The target is the tRNA threonylcarbamoyladenosine biosynthesis protein TsaE from bacteria, possibly a single domain of it, and the binder is a minibinder of 72 residues. Structures and outcomes here are all computed: candidates were judged by predicted interface scores, not by measured affinities.

Target sequence: MAFAHFENQIPTTEWFCESVAETREAGRQLAGLLRGGEVLSLEGPLGAGKTTFVQGLAEGLGCRADEVSSPTFTLVHEYPDGRLPLVHLDLYRLDSPDELAALGFDDLLAGTTIAALEWGDKFPEALPPGVWRFVFSMDGEARKIRRMP

Starting design: ESKLVKAIRKAMREFDKRLDELEGDEAAEAALKAIEDVLKAAKEDEGVDEEKALAFVALVLFILLRKWRRRR

The starting design was a bundle of three helices, and it met the target with the first and third. From helix 1, Val5 lay against the target's Asp98 and Glu99, Ile8 against Ala102 and Leu103, and Met12 against Leu103. Helix 3 supplied the rest. Its oily residues Ala55, Phe56, Leu59, Phe62 and Ile63 ran along a patch that included the target's Leu75, Val76, Leu94 and Leu103. Around them sat charged partners: Glu51 with the target's Arg93, Lys52 with Asp95 and Glu99, Arg66 and Arg69 with Glu78, and Lys67 with Asp107. Helix 2 made no listed contact. This design was the first incumbent, the one each candidate had to beat.

The first candidate carried one replacement, Leu4 to Arg, near the start of helix 1. Leu4 had only grazed the target's Glu99. Predicted affinity was far lower, and the incumbent stayed. The model could not place this variant dependably on the target, so there are no new contacts to read. An opposite charge near Glu99 was evidently not enough; the exchange of an oily side chain for a long charged one may have been the trouble.

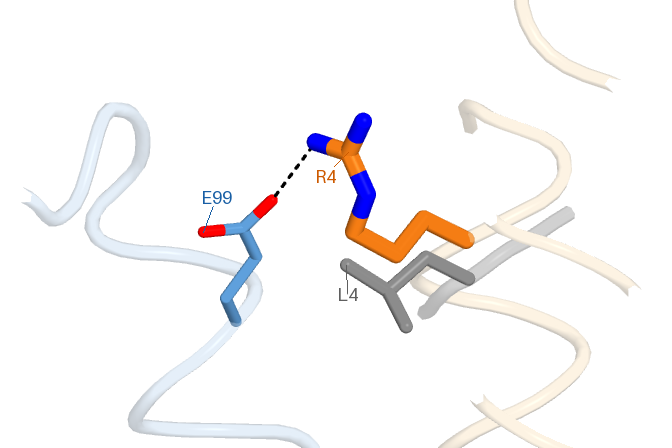
Leu4 to Arg on the binder, with the old side chain in gray, the new one in orange and the target's Glu99 in blue. Throughout, dashed lines are the polar contacts of just the one model drawn; the description keeps to bonds found in a majority of the models.

The next candidate paired two replacements on helix 3, Lys52 to Ile and Phe62 to Leu. Lys52 had formed salt bridges with the target's Asp95 and Glu99, while Phe62 had lain against Val76 and Glu78. The pair was predicted to bind far more weakly and was dropped, again without a dependable placement. Isoleucine cannot pair with acids, and leucine is smaller than phenylalanine; either change could have hurt, and this trial cannot separate them.

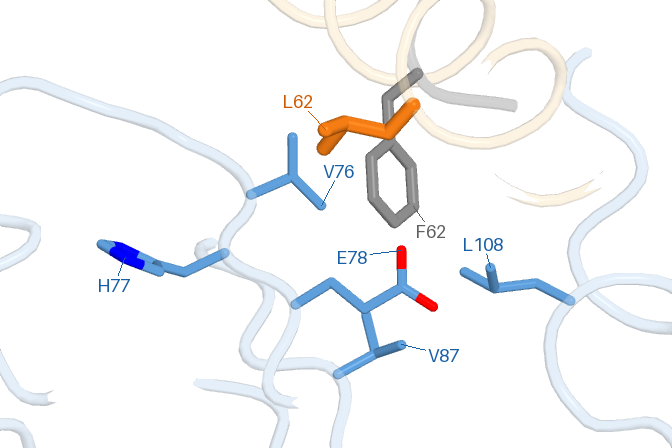
Phe62 to Leu, laid onto the earlier design's pose, beside the target's Val76, His77, Glu78, Val87 and Leu108.

Val60 to Phe and Arg69 to Lys came together next, also on helix 3. Val60 had touched the target's Leu103 only lightly, and Arg69 had held a salt bridge with Glu78. Predicted affinity fell by a large margin, so the incumbent stood. No reliable pose emerged. Lysine keeps the positive charge of arginine, which makes the added bulk at position 60 a reasonable suspect, but not a proven one.

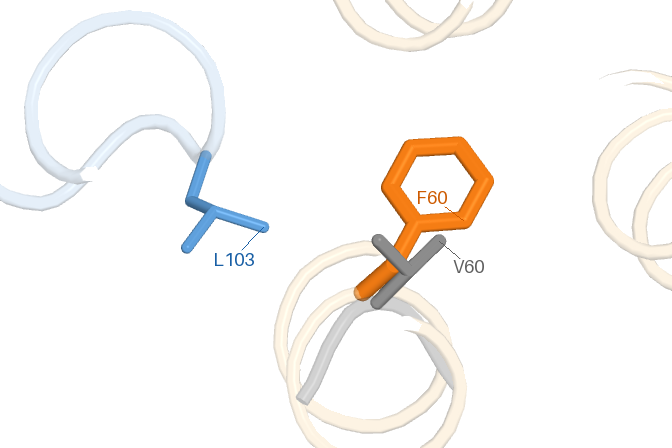
Val60 to Phe on the binder, near the target's Leu103.

Another candidate joined Val5 to Ser on helix 1 with Arg66 to Lys on helix 3. Val5 had rested on the target's Asp98 and Glu99. Arg66 had paired with Glu78, hydrogen-bonded to the backbone of Leu108 and packed against that same leucine. The candidate was predicted to bind more weakly, and neither replacement was kept. Ser5 made only light contact with Ser96, Asp98, Glu99 and Ala102. Lys66 kept the salt bridge and the packing but lost the hydrogen bond, and Phe56 came away from Leu103. A smaller, more polar residue at 5 and the missing hydrogen bond at 66 may both have contributed.

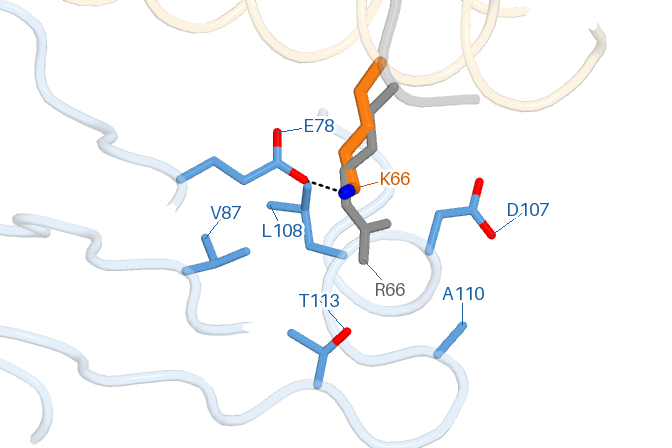
Arg66 to Lys, among the target's Glu78, Val87, Asp107, Leu108, Ala110 and Thr113.

Then came Lys52 to Asn with Phe56 to Tyr. Lys52 still bridged the target's Asp95 and Glu99, and Phe56 still packed on Leu94, Glu99 and Leu103. This pair, too, had a far lower predicted affinity and was rejected, with no trustworthy placement. Asparagine is polar but uncharged, so it could not replace the salt bridges. The hydroxyl that tyrosine adds may also have suited an oily contact poorly, though the two effects cannot be told apart.

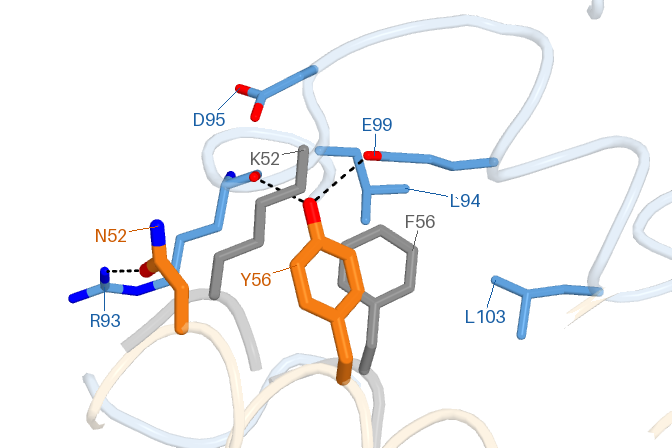
Lys52 to Asn and Phe56 to Tyr, facing the target's Arg93, Leu94, Asp95, Glu99 and Leu103.

Asp25 to Glu and Arg72 to Gln followed, the first on helix 2 and the second in the loop at the binder's far end. Neither original residue had a steady contact with the target. The candidate was predicted to bind more tightly, and both replacements were carried forward in a new incumbent. The new side chains did not touch the target either; the one listed gain was Ala55 packing on Arg93. The contacts do not explain the improvement.

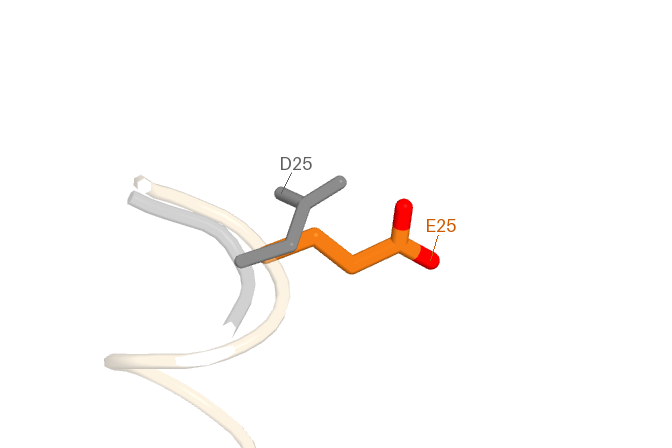
Asp25 to Glu on helix 2, where no target residue is close enough to be drawn.

Against that incumbent, the next candidate set Glu51 to Lys and Arg66 to Phe, both on helix 3. Glu51 had formed a salt bridge with the target's Arg93. Arg66 had packed on Glu78 and Leu108, paired with Glu78 and hydrogen-bonded to Thr113. Predicted affinity was higher, and both replacements stayed. Lys51 now packed on Arg93 despite their like charges, which does not look like an advantage. Phe66 kept its packing on Glu78 and Leu108 without the polar bonds, while Ile63 gained Leu108, Lys67 packed on Asp107 and Arg70 on Ala110. A large aromatic ring against Leu108 is a plausible source of the gain, but the two changes were never separated.

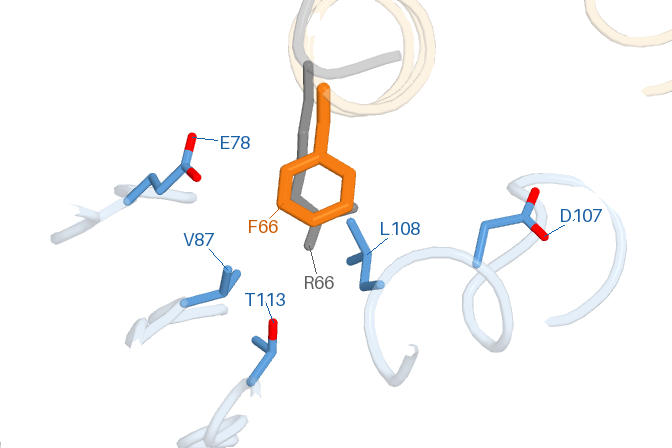
Arg66 to Phe, beside the target's Glu78, Val87, Asp107, Leu108 and Thr113.

A single replacement came next, Phe56 to Leu. Phe56 had packed on the target's Leu94, Glu99 and Leu103. The result was tighter predicted binding, and Leu56 joined the incumbent. Leu56 itself merely brushed Leu94, but Lys52 gained packing on Asp95 and Leu59 gained packing on Leu94. Perhaps the smaller side chain let its neighbors settle closer.

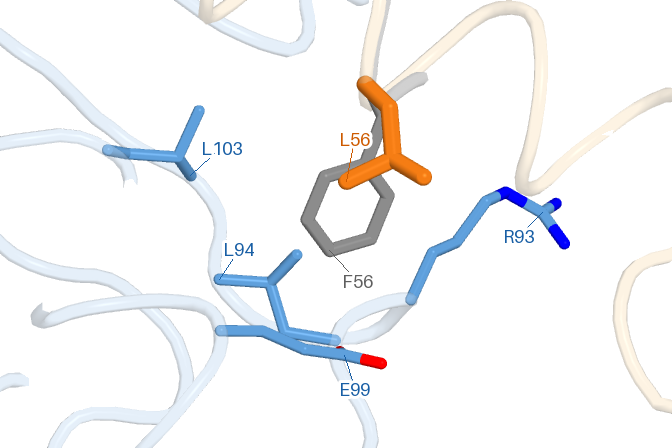
Phe56 to Leu, near the target's Arg93, Leu94, Glu99 and Leu103.

Position 66 was revisited with Phe66 to Met. The phenylalanine had packed on the target's Glu78, Val87 and Leu108. This candidate was predicted to bind more weakly, so Phe66 remained. Met66 held on to Val87 and Leu108 but not Glu78. Methionine is oily but not aromatic, and it probably filled this site less well.

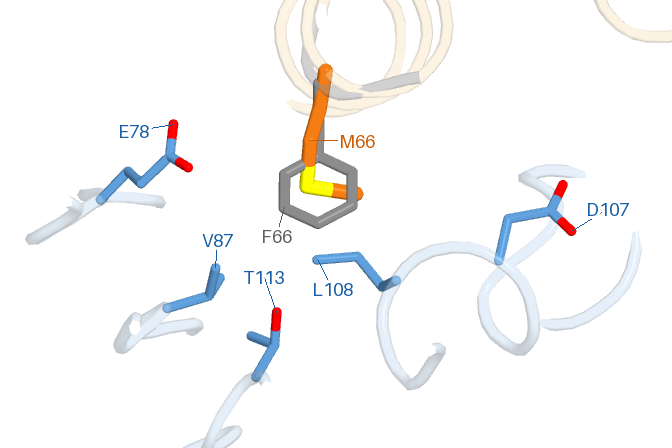
Phe66 to Met, with the target's Glu78, Val87, Asp107, Leu108 and Thr113.

Next, Leu59 to Phe was tried alone, in the middle of helix 3. Leu59 had packed on the target's Val76, Leu94 and Leu103. Predicted affinity dropped steeply, and the incumbent was unchanged. Phe59 reached Leu89 but gave up Leu94, while Met12 lost Leu103 and Lys52 lost its packing on Asp95. Asp16 also moved away from the like-charged Asp107, which was no compensation. The larger ring was probably too bulky here.

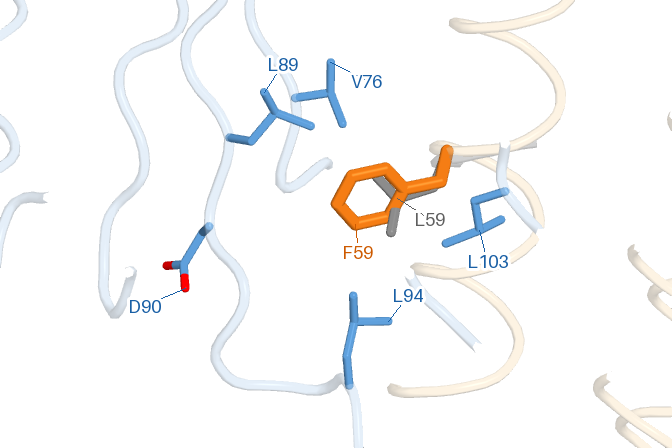
Leu59 to Phe, against the target's Val76, Leu89, Asp90, Leu94 and Leu103.

Gly47 to Asp lay in the loop before helix 3, where Gly47 had no steady contact with the target. The prediction came out about level with the incumbent, which was kept. Asp47 made no steady contact either, in keeping with so small an effect.

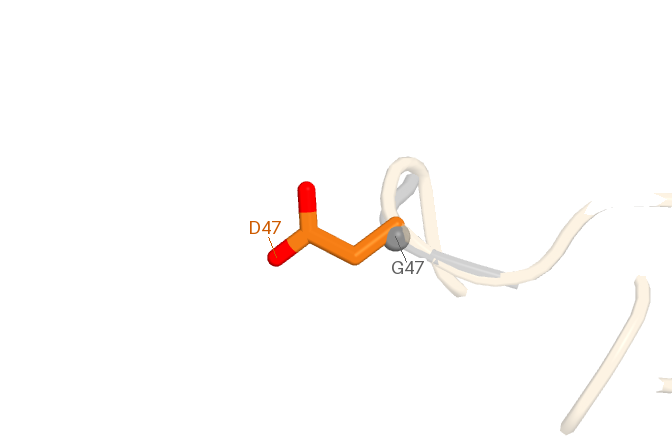
Gly47 to Asp in the binder's loop, with no target residue close enough to be drawn.

Lys51 to Asp and Leu59 to Phe were then combined. Lys51 had packed on the like-charged Arg93 of the target, and Leu59 on Val76, Leu94 and Leu103. The combination was predicted to bind much more weakly and was discarded. Asp51 hardly met Arg93, despite its opposite charge. Phe59 packed on Leu75, Leu89, Leu103 and Leu108, and Leu56 gained Leu103, but Met12, Lys52 and Ala55 each lost a contact. Bulk at 59 again fits the result.

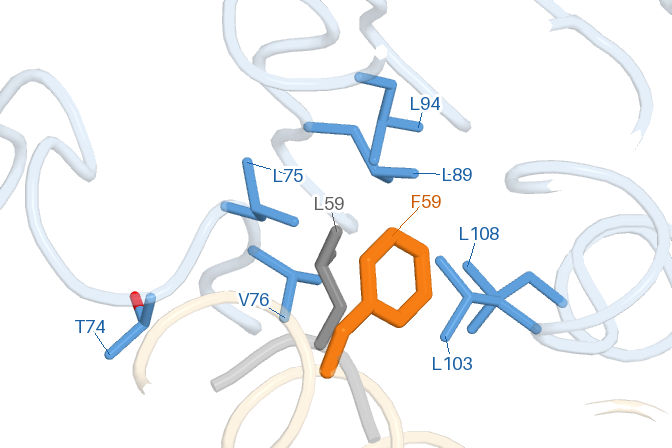
Leu59 to Phe, in the variant that also carried Lys51 to Asp, beside the target's Thr74, Leu75, Val76, Leu89, Leu94, Leu103 and Leu108.

Lys10 to Arg was paired with Leu59 to Phe in another candidate. Lys10, on helix 1, had no steady target contact; Leu59 had its usual three, Val76, Leu94 and Leu103. Once more the predicted affinity was far lower, and nothing was carried forward. Arg10 stayed clear of the target, and Phe59 traded Val76 and Leu94 for Leu75 and Leu89. Since position 10 kept its positive charge, the oversized ring is the likelier cause.

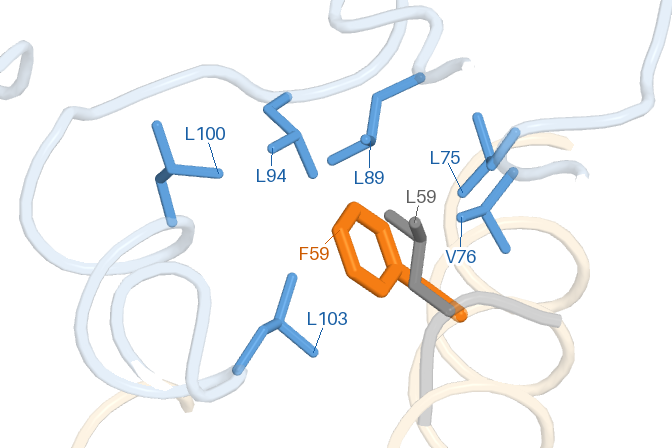
Leu59 to Phe, in the variant that also carried Lys10 to Arg, near the target's Leu75, Val76, Leu89, Leu94, Leu100 and Leu103.

Ala28 to Glu, on helix 2, came with Lys51 to Asp. Ala28 had touched nothing on the target, and Lys51 had packed on Arg93. The pair was predicted to bind more weakly, leaving the incumbent in place. Glu28 made no steady contact, yet Asp51 both packed on Arg93 and formed a salt bridge with it. The contacts do not explain why a seemingly better charge match came with a poorer prediction.

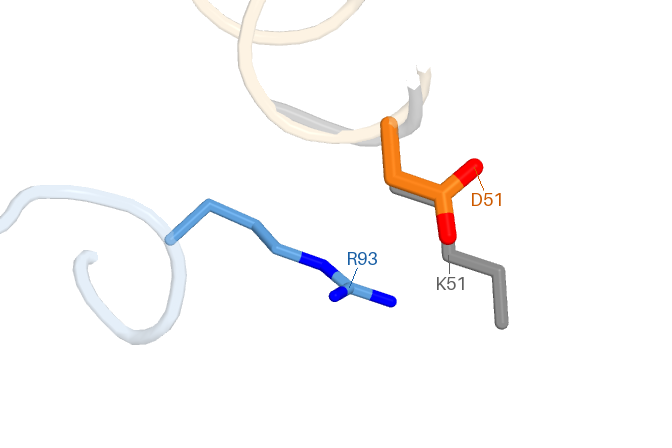
Lys51 to Asp, facing the target's Arg93.

Lys52 to Ile was next tested on its own. Lys52 had packed on the target's Asp95 and bridged both Asp95 and Glu99. Predicted affinity was far lower, and Lys52 was retained. The variant had no dependable placement. With no other change involved, the likely reason is the loss of a positive charge facing two acids.

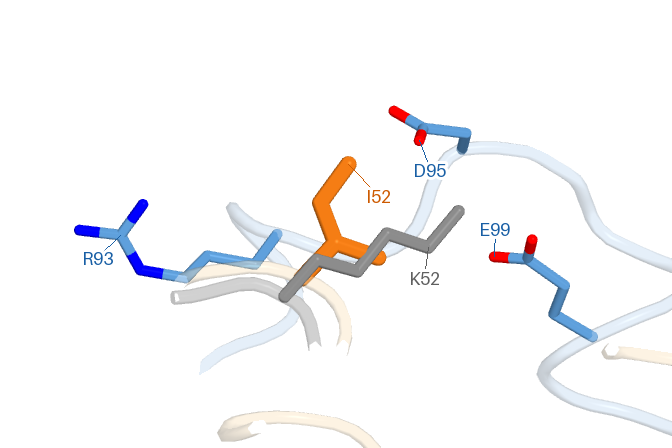
Lys52 to Ile, laid onto the earlier design's pose, beside the target's Arg93, Asp95 and Glu99.

Lys51 to Tyr and Leu59 to Gln formed a further pair. Lys51 had lain against Arg93, and Leu59 against Val76, Leu94 and Leu103. The candidate was predicted to bind far more weakly and was turned down. Tyr51 packed on Phe73 and Arg93 and hydrogen-bonded to Arg93, and Lys52 gained a hydrogen bond to that residue's backbone. Gln59, however, packed on Thr74, Leu75 and Leu103, while Ala55 lost Leu75 and Arg93 and Phe62 lost Glu78. A polar side chain in the oily center probably outweighed the gains.

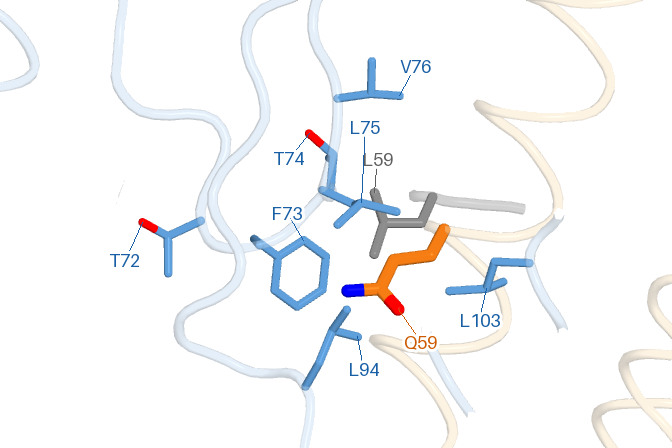
Leu59 to Gln, among the target's Thr72, Phe73, Thr74, Leu75, Val76, Leu94 and Leu103.

That left the incumbent as the overall best, with a far higher predicted affinity than the starting design. It carried five replacements: Asp25 to Glu, Glu51 to Lys, Phe56 to Leu, Arg66 to Phe and Arg72 to Gln.

Final design: ESKLVKAIRKAMREFDKRLDELEGEEAAEAALKAIEDVLKAAKEDEGVDEKKALALVALVLFILLFKWRRRQ

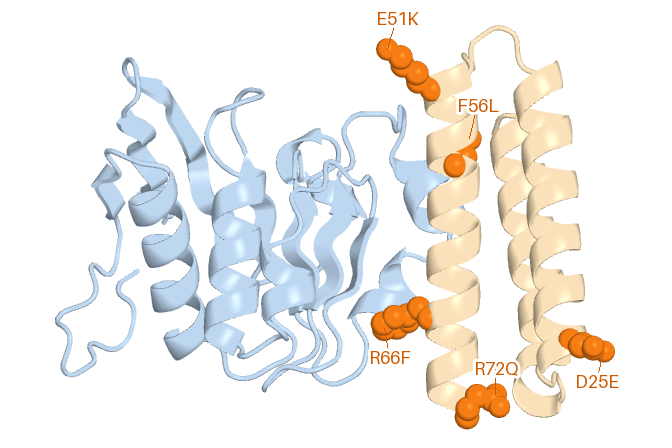
The whole final complex, with the target in pale blue, the binder in pale orange and the side chains that differ from the start as orange spheres.

What the predictions favor is an oily stripe along helix 3, flanked by positive charge. Position 59 carried the center and wanted leucine: phenylalanine failed alone and in two pairs, and glutamine failed in a pair. Position 66 favored phenylalanine over methionine; its advantage over arginine was seen only alongside another change. Position 56 favored leucine over phenylalanine. Phe62, which in the final model spanned the target's Val76, His77, Glu78, Val87 and Leu108, seems worth keeping, though its one replacement was never tested alone. On helix 1, Val5, Ile8 and Met12 supplied oily contacts near the target's Ala102 and Leu103; only Val5 was varied, and only in a pair.

Among the charges, Lys52 had the clearest case, facing the target's Asp95 and Glu99. Lys67 and Arg69 matched Asp107 and Glu78 in the same way, with less testing behind them. Position 51 remains unsettled, because pairing with the target's Arg93 did not reliably help. The predictions advise against extra bulk or polarity at 59, loss of the charge at 52, and arginine at position 4, even though Leu4 scarcely met the target.